A binder to this site must cover greasy side chains on a set of β-strands while accommodating the charged groups and backbone hydrogen-bonding partners scattered among them. The target was a bacterial YkuD domain-containing protein, possibly a single domain of it, and the binder was a nanobody. All structures and outcomes were computed, so each statement about binding is a prediction from a modelled interface.

Target sequence: MGLVFLIKSIKSDLAEGYLIWPEMGLESQAISGPYGKGELPNGIYNVPRSGLMNKYGKKGFCDLSGNCWFQYIEPQFITDRTELGIHPDGNVPGTLGCIGLLDSDTNSWLEAFKSLPNGHIESLEVVEHYT

Starting nanobody: QVQLVETGGGLVQAGGSLRLSCAASGNIDNIIVMGWYRQAPGKQRELVAAILILGITEYADSVQGRFTISRDNAKNAVYLQMNSLTPEDTAVYFCNAIRLGRGPTRRIEDYWGQGTQVTVSS

Here is the predicted structure of the unmutated complex.
Amino acid sequence: MGLVFLIKSIKSDLAEGYLIWPEMGLESQAISGPYGKGELPNGIYNVPRSGLMNKYGKKGFCDLSGNCWFQYIEPQFITDRTELGIHPDGNVPGTLGCIGLLDSDTNSWLEAFKSLPNGHIESLEVVEHYT
Amino acid sequence: QVQLVETGGGLVQAGGSLRLSCAASGNIDNIIVMGWYRQAPGKQRELVAAILILGITEYADSVQGRFTISRDNAKNAVYLQMNSLTPEDTAVYFCNAIRLGRGPTRRIEDYWGQGTQVTVSS
Repeated sequence: MGLVFLIKSIKSDLAEGYLIWPEMGLESQAISGPYGKGELPNGIYNVPRSGLMNKYGKKGFCDLSGNCWFQYIEPQFITDRTELGIHPDGNVPGTLGCIGLLDSDTNSWLEAFKSLPNGHIESLEVVEHYT
Repeated sequence: QVQLVETGGGLVQAGGSLRLSCAASGNIDNIIVMGWYRQAPGKQRELVAAILILGITEYADSVQGRFTISRDNAKNAVYLQMNSLTPEDTAVYFCNAIRLGRGPTRRIEDYWGQGTQVTVSS
């Protein structure tokens, strides 16, 4: 149980795919990259409830409906990547490696993260699945 | 384990239509994607169409606008409506399900049906 970012393509450091959270009935088109070091690495990440942040006024973390948030994710493997998260893709397409949700209204994702109990650590797997 | 059973294949004239069905049974919790792949003789298996739990769809360019994938979550079934068929659509069509495994180390699990033959005559 948990989230999966199912990467369907990577071109010029831009990963495109789907973020899926089956238990919450959520699925969305999502990206990672191309800025900085490009897309986040494949692997298992912790998703601590305590890592959910309000990003009011920070347009790079807001969808078109005004939901502004960032969910920290912690790699469970050795990597030089830091400060990775899940958030709405902002006005400028692309991210520095975080998973950017492409929905114009991400409220259902925000409410799902808010619904996690205090101290809960959810799981995310980032995986490439090419056809 | 997940079992997938395809039905609806057969012989059809060019320009005709077929509807494929695939029913999933067994341990069907956490199936996140269902879809159809096809393989013609001497060719690699290729994606035809896929559908996610809430209805996001993906189609191969060669079938876009002619084929429609749909999903009945209550029946754990996926359907492929194939219209305007051409001889180039002749292949064995396989149902696919991608399941997200449970436990502390989650892994994507692929399940495949045995396939159903579609033959489009000129």

Residues are numbered sequentially along each chain, not by an antibody scheme. Initially, the binder's CDR2 lay along target Y18, I20 and G25–S28, CDR1 touched target I20 and P22, and CDR3 reached residues near both target termini. A script chose the mutations, always in the nanobody, and each mutant was compared with the best design so far, called the baseline.

## Mutant 1: L54H/R102N/D110S

L54H/R102N/D110S was predicted to be neutral for binding relative to the baseline. In CDR2, H54 kept the backbone hydrogen bond to target E27 but lost contact with L26. In CDR3, N102 left target M1, and S110 gave up the hydrogen bond to target H129. These losses appeared tolerable together, but the starting design remained the baseline.

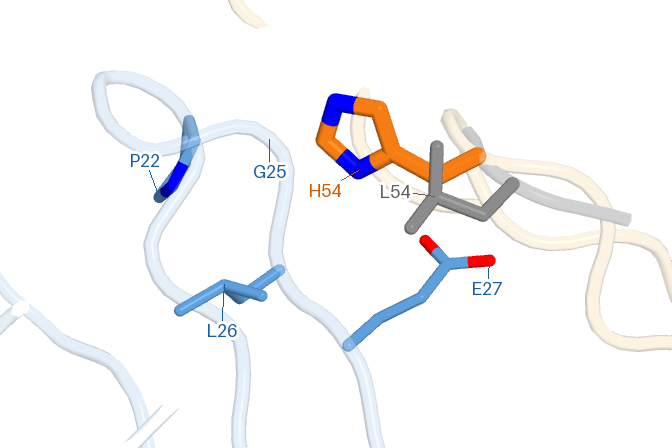
L54H near target P22, G25, L26 and E27, with the old side chain gray, the new one orange and target residues blue. Only one of the repeated predictions is pictured each time, with dashes for its possible hydrogen bonds; the text counts only contacts that most of the models share.

## Mutant 2: L52Y

With L52Y, predicted affinity fell sharply. The CDR2 leucine had rested against target Y18, I20 and E27, whereas the mutant could not be placed reliably on the target. This spot may suit a compact aliphatic side chain better than a large, hydroxyl-bearing ring.

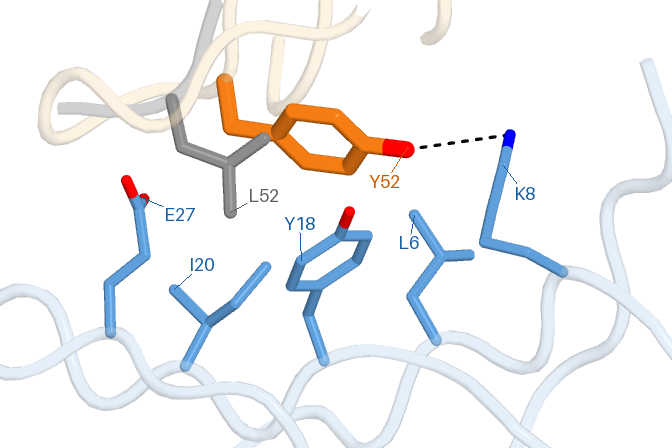
L52Y with target L6, K8, Y18, I20 and E27.

## Mutant 3: N30D

The N30D variant was expected to bind about as strongly as the baseline. The CDR1 aspartate met target M1, which the asparagine had only grazed, but this peripheral contact brought no evident benefit and N30 stayed.

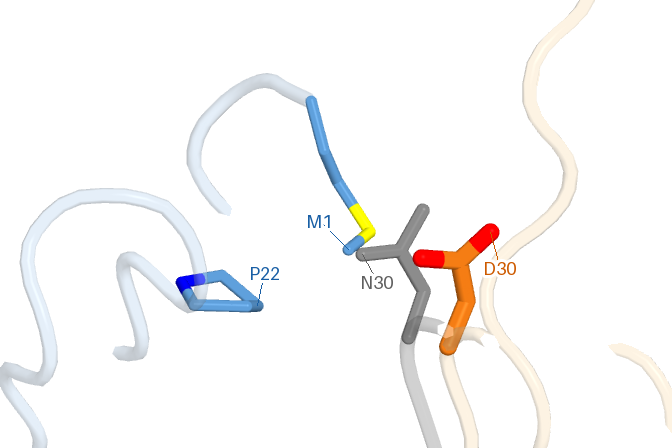
N30D with target M1 and P22.

## Mutant 4: G101D

Introduced into CDR3, G101D was a neutral change for predicted binding and was not kept. Neither residue touched the target consistently, which probably explains the tolerance, although binder R106 lost contact with target G2.

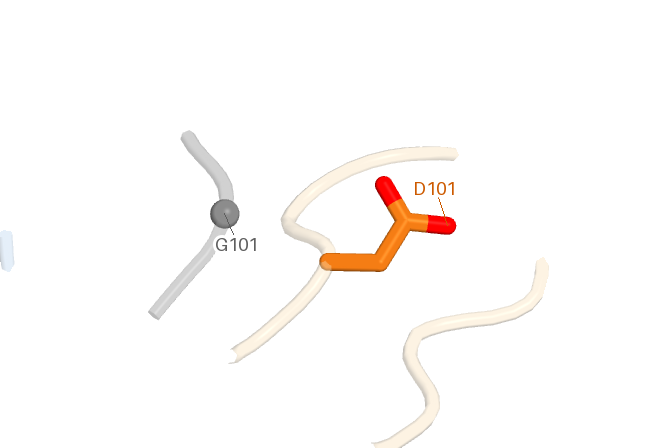
G101D, with no target residue close enough to be drawn.

## Mutant 5: V33G

V33G was predicted to benefit binding and became the baseline. The CDR1 valine had only brushed target L6, and glycine made no lasting contact. Elsewhere, binder I32 gained target M1 and L6, and binder E58 gained target Y18. Binder L52, L100 and R106 lost target I20, V4 and G2, respectively. The benefit therefore seemed indirect, perhaps a resettling of the loops.

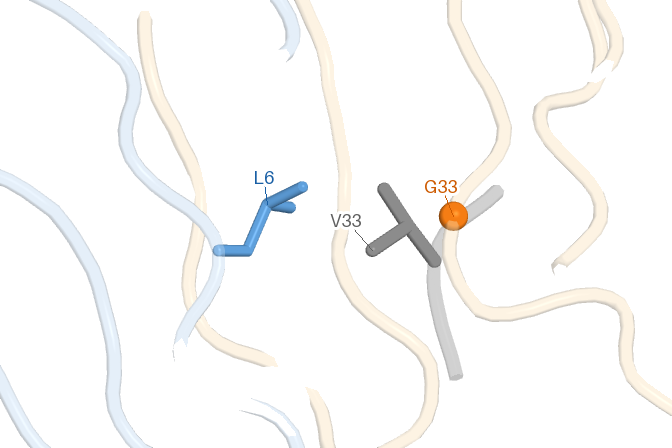
V33G with target L6.

## Mutant 6: I98Q/D110E

As a result of I98Q/D110E, computed affinity decreased. Both CDR3 positions still touched target H129, and E110 preserved the hydrogen bond, so the contacts did not explain the decline. Greater polarity at 98 or extra length at 110 could have been responsible.

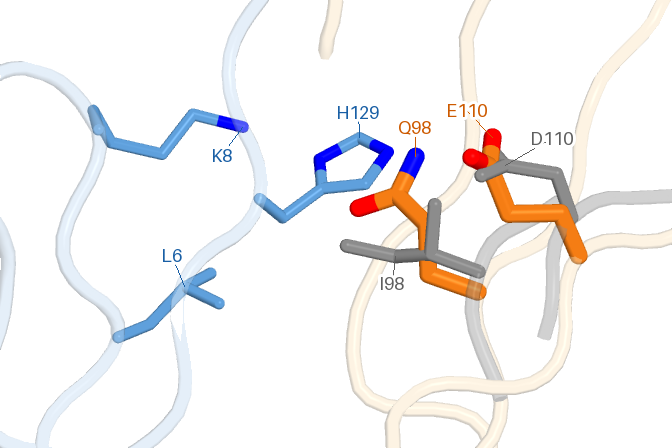
I98Q/D110E with target L6, K8 and H129.

## Mutant 7: L54F/E58I/R107L

The L54F/E58I/R107L variant was predicted to bind more strongly than the baseline, which it replaced. F54 kept the leucine's contacts and extended to target P22, a natural partner for an aromatic ring. In CDR2, I58 gave up a hydrogen bond to target Y18 but lay against K8, Y18 and Y130. In CDR3, L107 met target E125, whereas the arginine had had no steady partner.

Binder I32 also moved from target M1 and L6 to V4, while binder L47 left target T131 and joined binder A50 against target Y130. Broader nonpolar contact plausibly helped, but no single mutation could be credited.

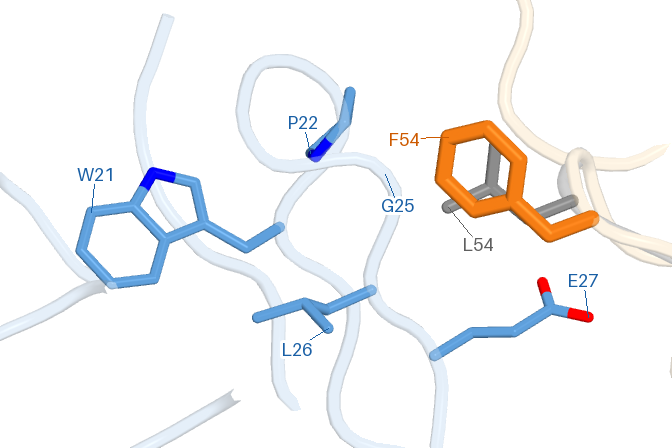
L54F with target W21, P22, G25, L26 and E27.

## Mutant 8: L52N/L107H

L52N/L107H was a severe setback for predicted binding. Binder L52 had covered target Y18, I20 and Y130, and binder L107 had touched target E125; with both made polar, no dependable complex emerged. The result echoed L52Y, although H107 may have contributed.

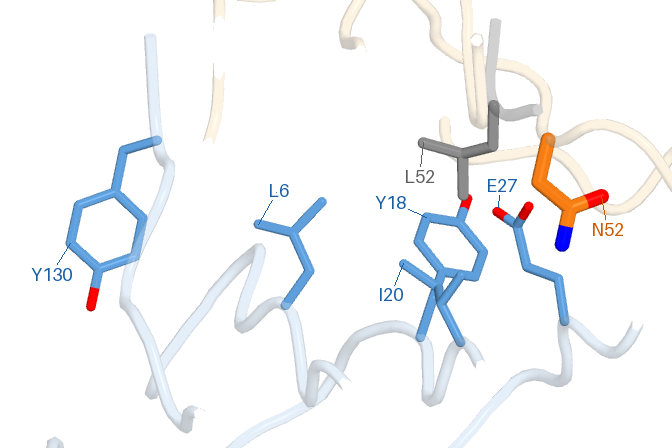
L52N with target L6, Y18, I20, E27 and Y130.

## Mutant 9: I108V

I108V was likely neutral for predicted binding and was not adopted. The shorter CDR3 side chain kept contact with target V4 and also touched E125 and V127, and the backbone hydrogen bond to target E125 persisted. Either β-branched hydrophobe appeared adequate.

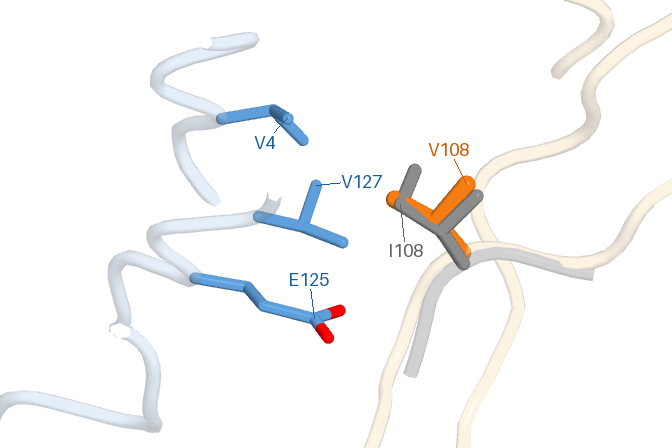
I108V with target V4, E125 and V127.

## Mutant 10: L52E/F54W/R106S

With L52E/F54W/R106S, predicted affinity dropped steeply, and the binding geometry could not be modelled with confidence. Binder R106 had only skimmed target I44 and E125, whereas binder L52 and F54 had been well engaged. A carboxylate beside target I20 and E27 could be costly, as could the bulk of W54, but the effects were not separated.

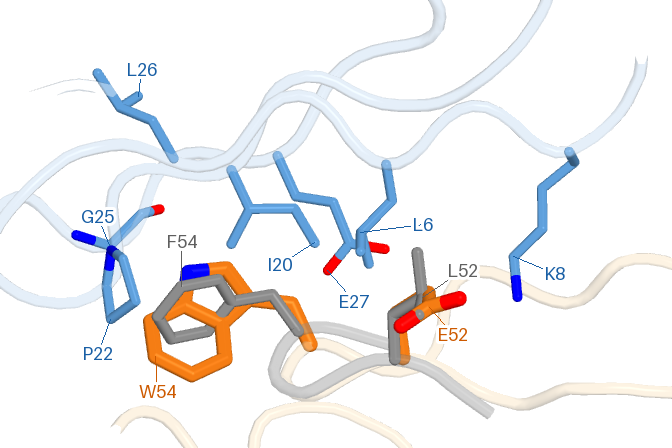
F54W/L52E with target L6, K8, I20, P22, G25, L26 and E27.

## Mutant 11: G33V/L100Y

The G33V/L100Y variant was expected to bind more strongly than the baseline and was carried forward. In CDR3, Y100 kept target M1 and V4, lost P22, and added contact with G2, including a hydrogen bond to its backbone. The restored V33 only grazed target L6 and I20.

Binder framework residue Y37 gained a hydrogen bond to target H129, and binder L52 regained target E27, while binder L47, A50 and L52 left target Y130. Tyrosine's combination of ring and hydroxyl offered a plausible explanation, though it was never tested alone. Evidently, glycine at 33 was not required.

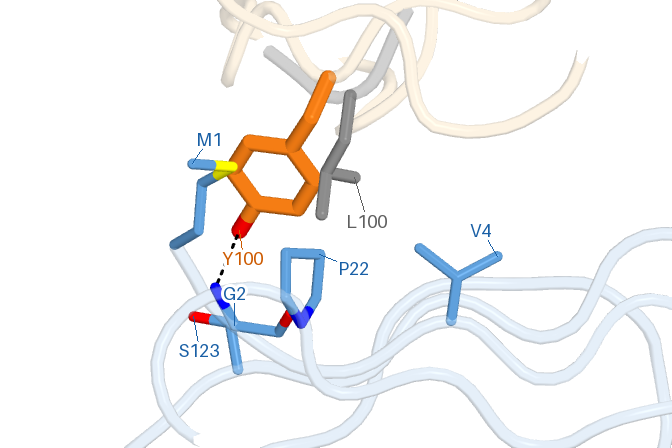
L100Y with target M1, G2, V4, P22 and S123.

## Mutant 12: L107F

L107F was a neutral change for predicted binding, and leucine was retained. In this baseline, binder L107 lay against target I44, S123, L124 and E125, with a backbone hydrogen bond to E125. Phenylalanine preserved all but the L124 contact, although binder R106 drew back from target E125. The patch apparently had room for a larger hydrophobe.

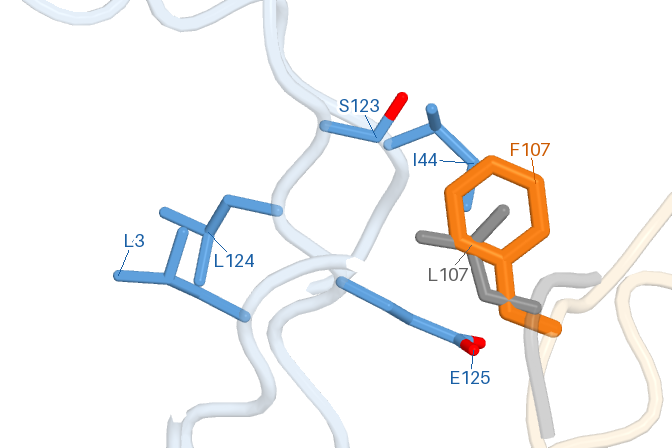
L107F with target L3, I44, S123, L124 and E125.

## Mutant 13: I53T/I98L/L107R

I53T/I98L/L107R was predicted to be strongly detrimental to binding. Binder T53 kept the backbone hydrogen bond to target E27, and binder L98 still touched target L6 and H129. R107 kept target I44 and the backbone bond to E125, and formed a hydrogen bond to S123, but lost the close fit along S123–E125. Binder R106 also lost its salt bridge to target E125. The visible losses implicated position 107 without clearing the other mutations.

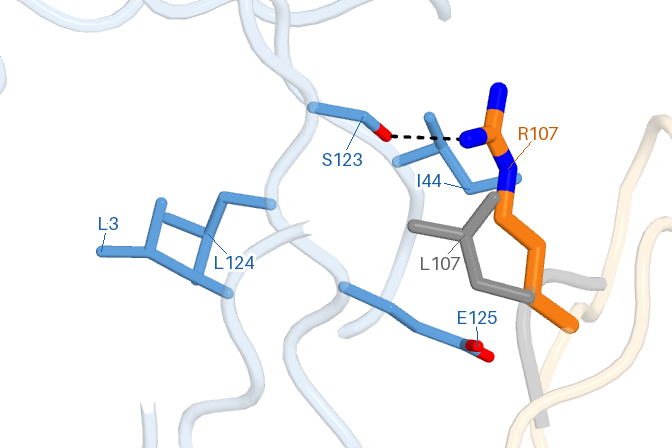
L107R with target L3, I44, S123, L124 and E125.

## Mutant 14: I56T

After I56T, computed affinity held, and the baseline was unchanged. The CDR2 threonine lost target S28 but kept Y18 and the backbone bond to E27. It added a hydrogen bond to target E27, possibly offsetting the loss of those from the backbones of binder I53 and G55.

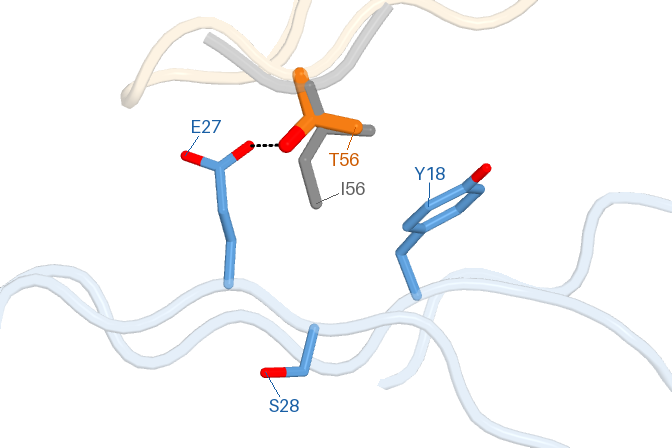
I56T with target Y18, E27 and S28.

## Mutant 15: N96Q/I98H

The N96Q/I98H variant was predicted to bind less strongly than the baseline. Binder position 96 remained marginal to target H129, while H98 kept target L6 but lost H129. Binder L47 gained target H129, but binder D110 lost its hydrogen bond there and binder I108 left target V127. Isoleucine at 98 may have supported this part of CDR3, though no mutant isolated it.

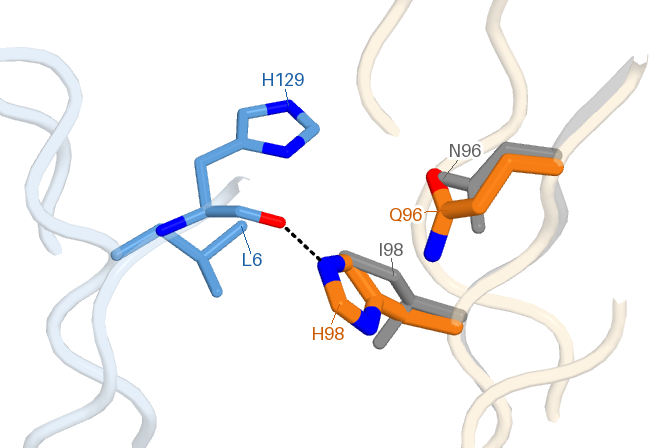
I98H/N96Q with target L6 and H129.

## Mutant 16: R102Y

R102Y made little difference to predicted binding and was not kept. The binder exchanged a hydrogen bond to target S123 for contact with target M1 and a hydrogen bond to its backbone, while binder L107 lost target L124. As with N102 earlier, the position seemed permissive.

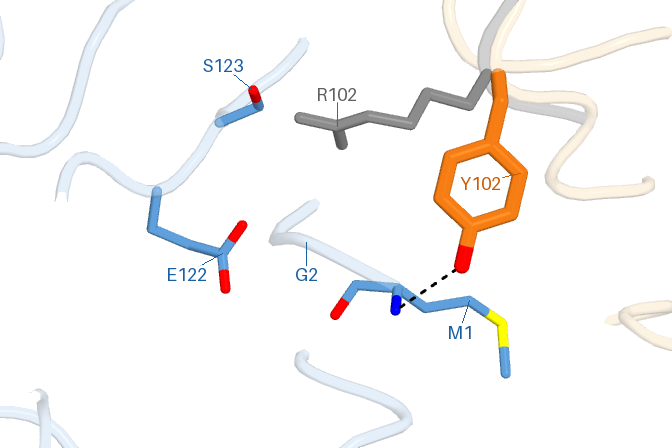
R102Y with target M1, G2, E122 and S123.

## Mutant 17: L107V

L107V was predicted to be highly detrimental relative to the baseline. Valine lost target I44, S123 and L124 and the backbone hydrogen bond to E125, which it now only brushed. Since phenylalanine was tolerated, the patch probably needed reach as well as hydrophobicity.

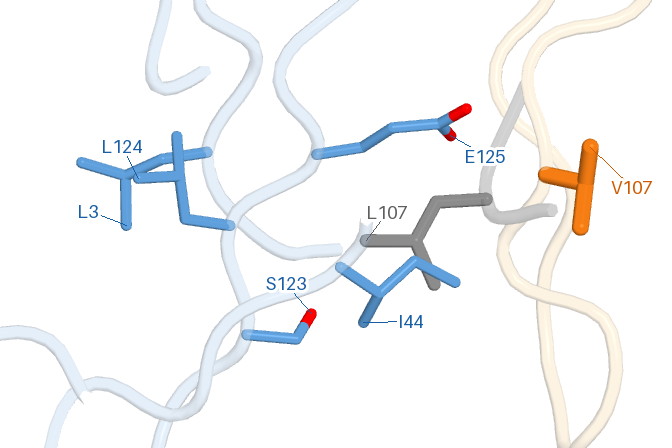
L107V with target L3, I44, S123, L124 and E125.

## Final design and site preferences

The best design was mutant 11, which differed from the start by L54F/E58I/L100Y/R107L. It had a confidently modelled interface and was predicted to bind far better than the starting nanobody.

Final sequence: QVQLVETGGGLVQAGGSLRLSCAASGNIDNIIVMGWYRQAPGKQRELVAAILIFGITIYADSVQGRFTISRDNAKNAVYLQMNSLTPEDTAVYFCNAIRYGRGPTRLIEDYWGQGTQVTVSS

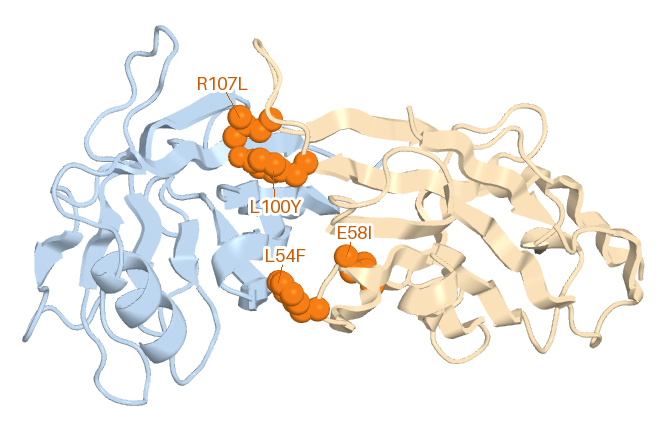
The final complex, with the target pale blue, the binder pale orange and side chains that differ from the start as orange spheres.

The predictions favored nonpolar side chains arranged around backbone hydrogen bonds, from CDR2 to target E27 and from CDR3 to target E125. The clearest preferences were leucine at binder 52, against target Y18 and I20, and leucine or phenylalanine at binder 107, against target I44 and S123–E125.

With support only from combined mutations, they also favored binder F54 near target P22, binder I58 against target K8 and Y18, binder Y100 at the target's N-terminus, and binder I98 between target L6 and H129. Binder positions 30, 56, 101, 102 and 108 accepted the substitutions tried.

The changes to avoid, by these predictions, were tyrosine at binder 52 and valine at binder 107. Less certainly, so were polar or charged residues at either position and replacement of binder I98.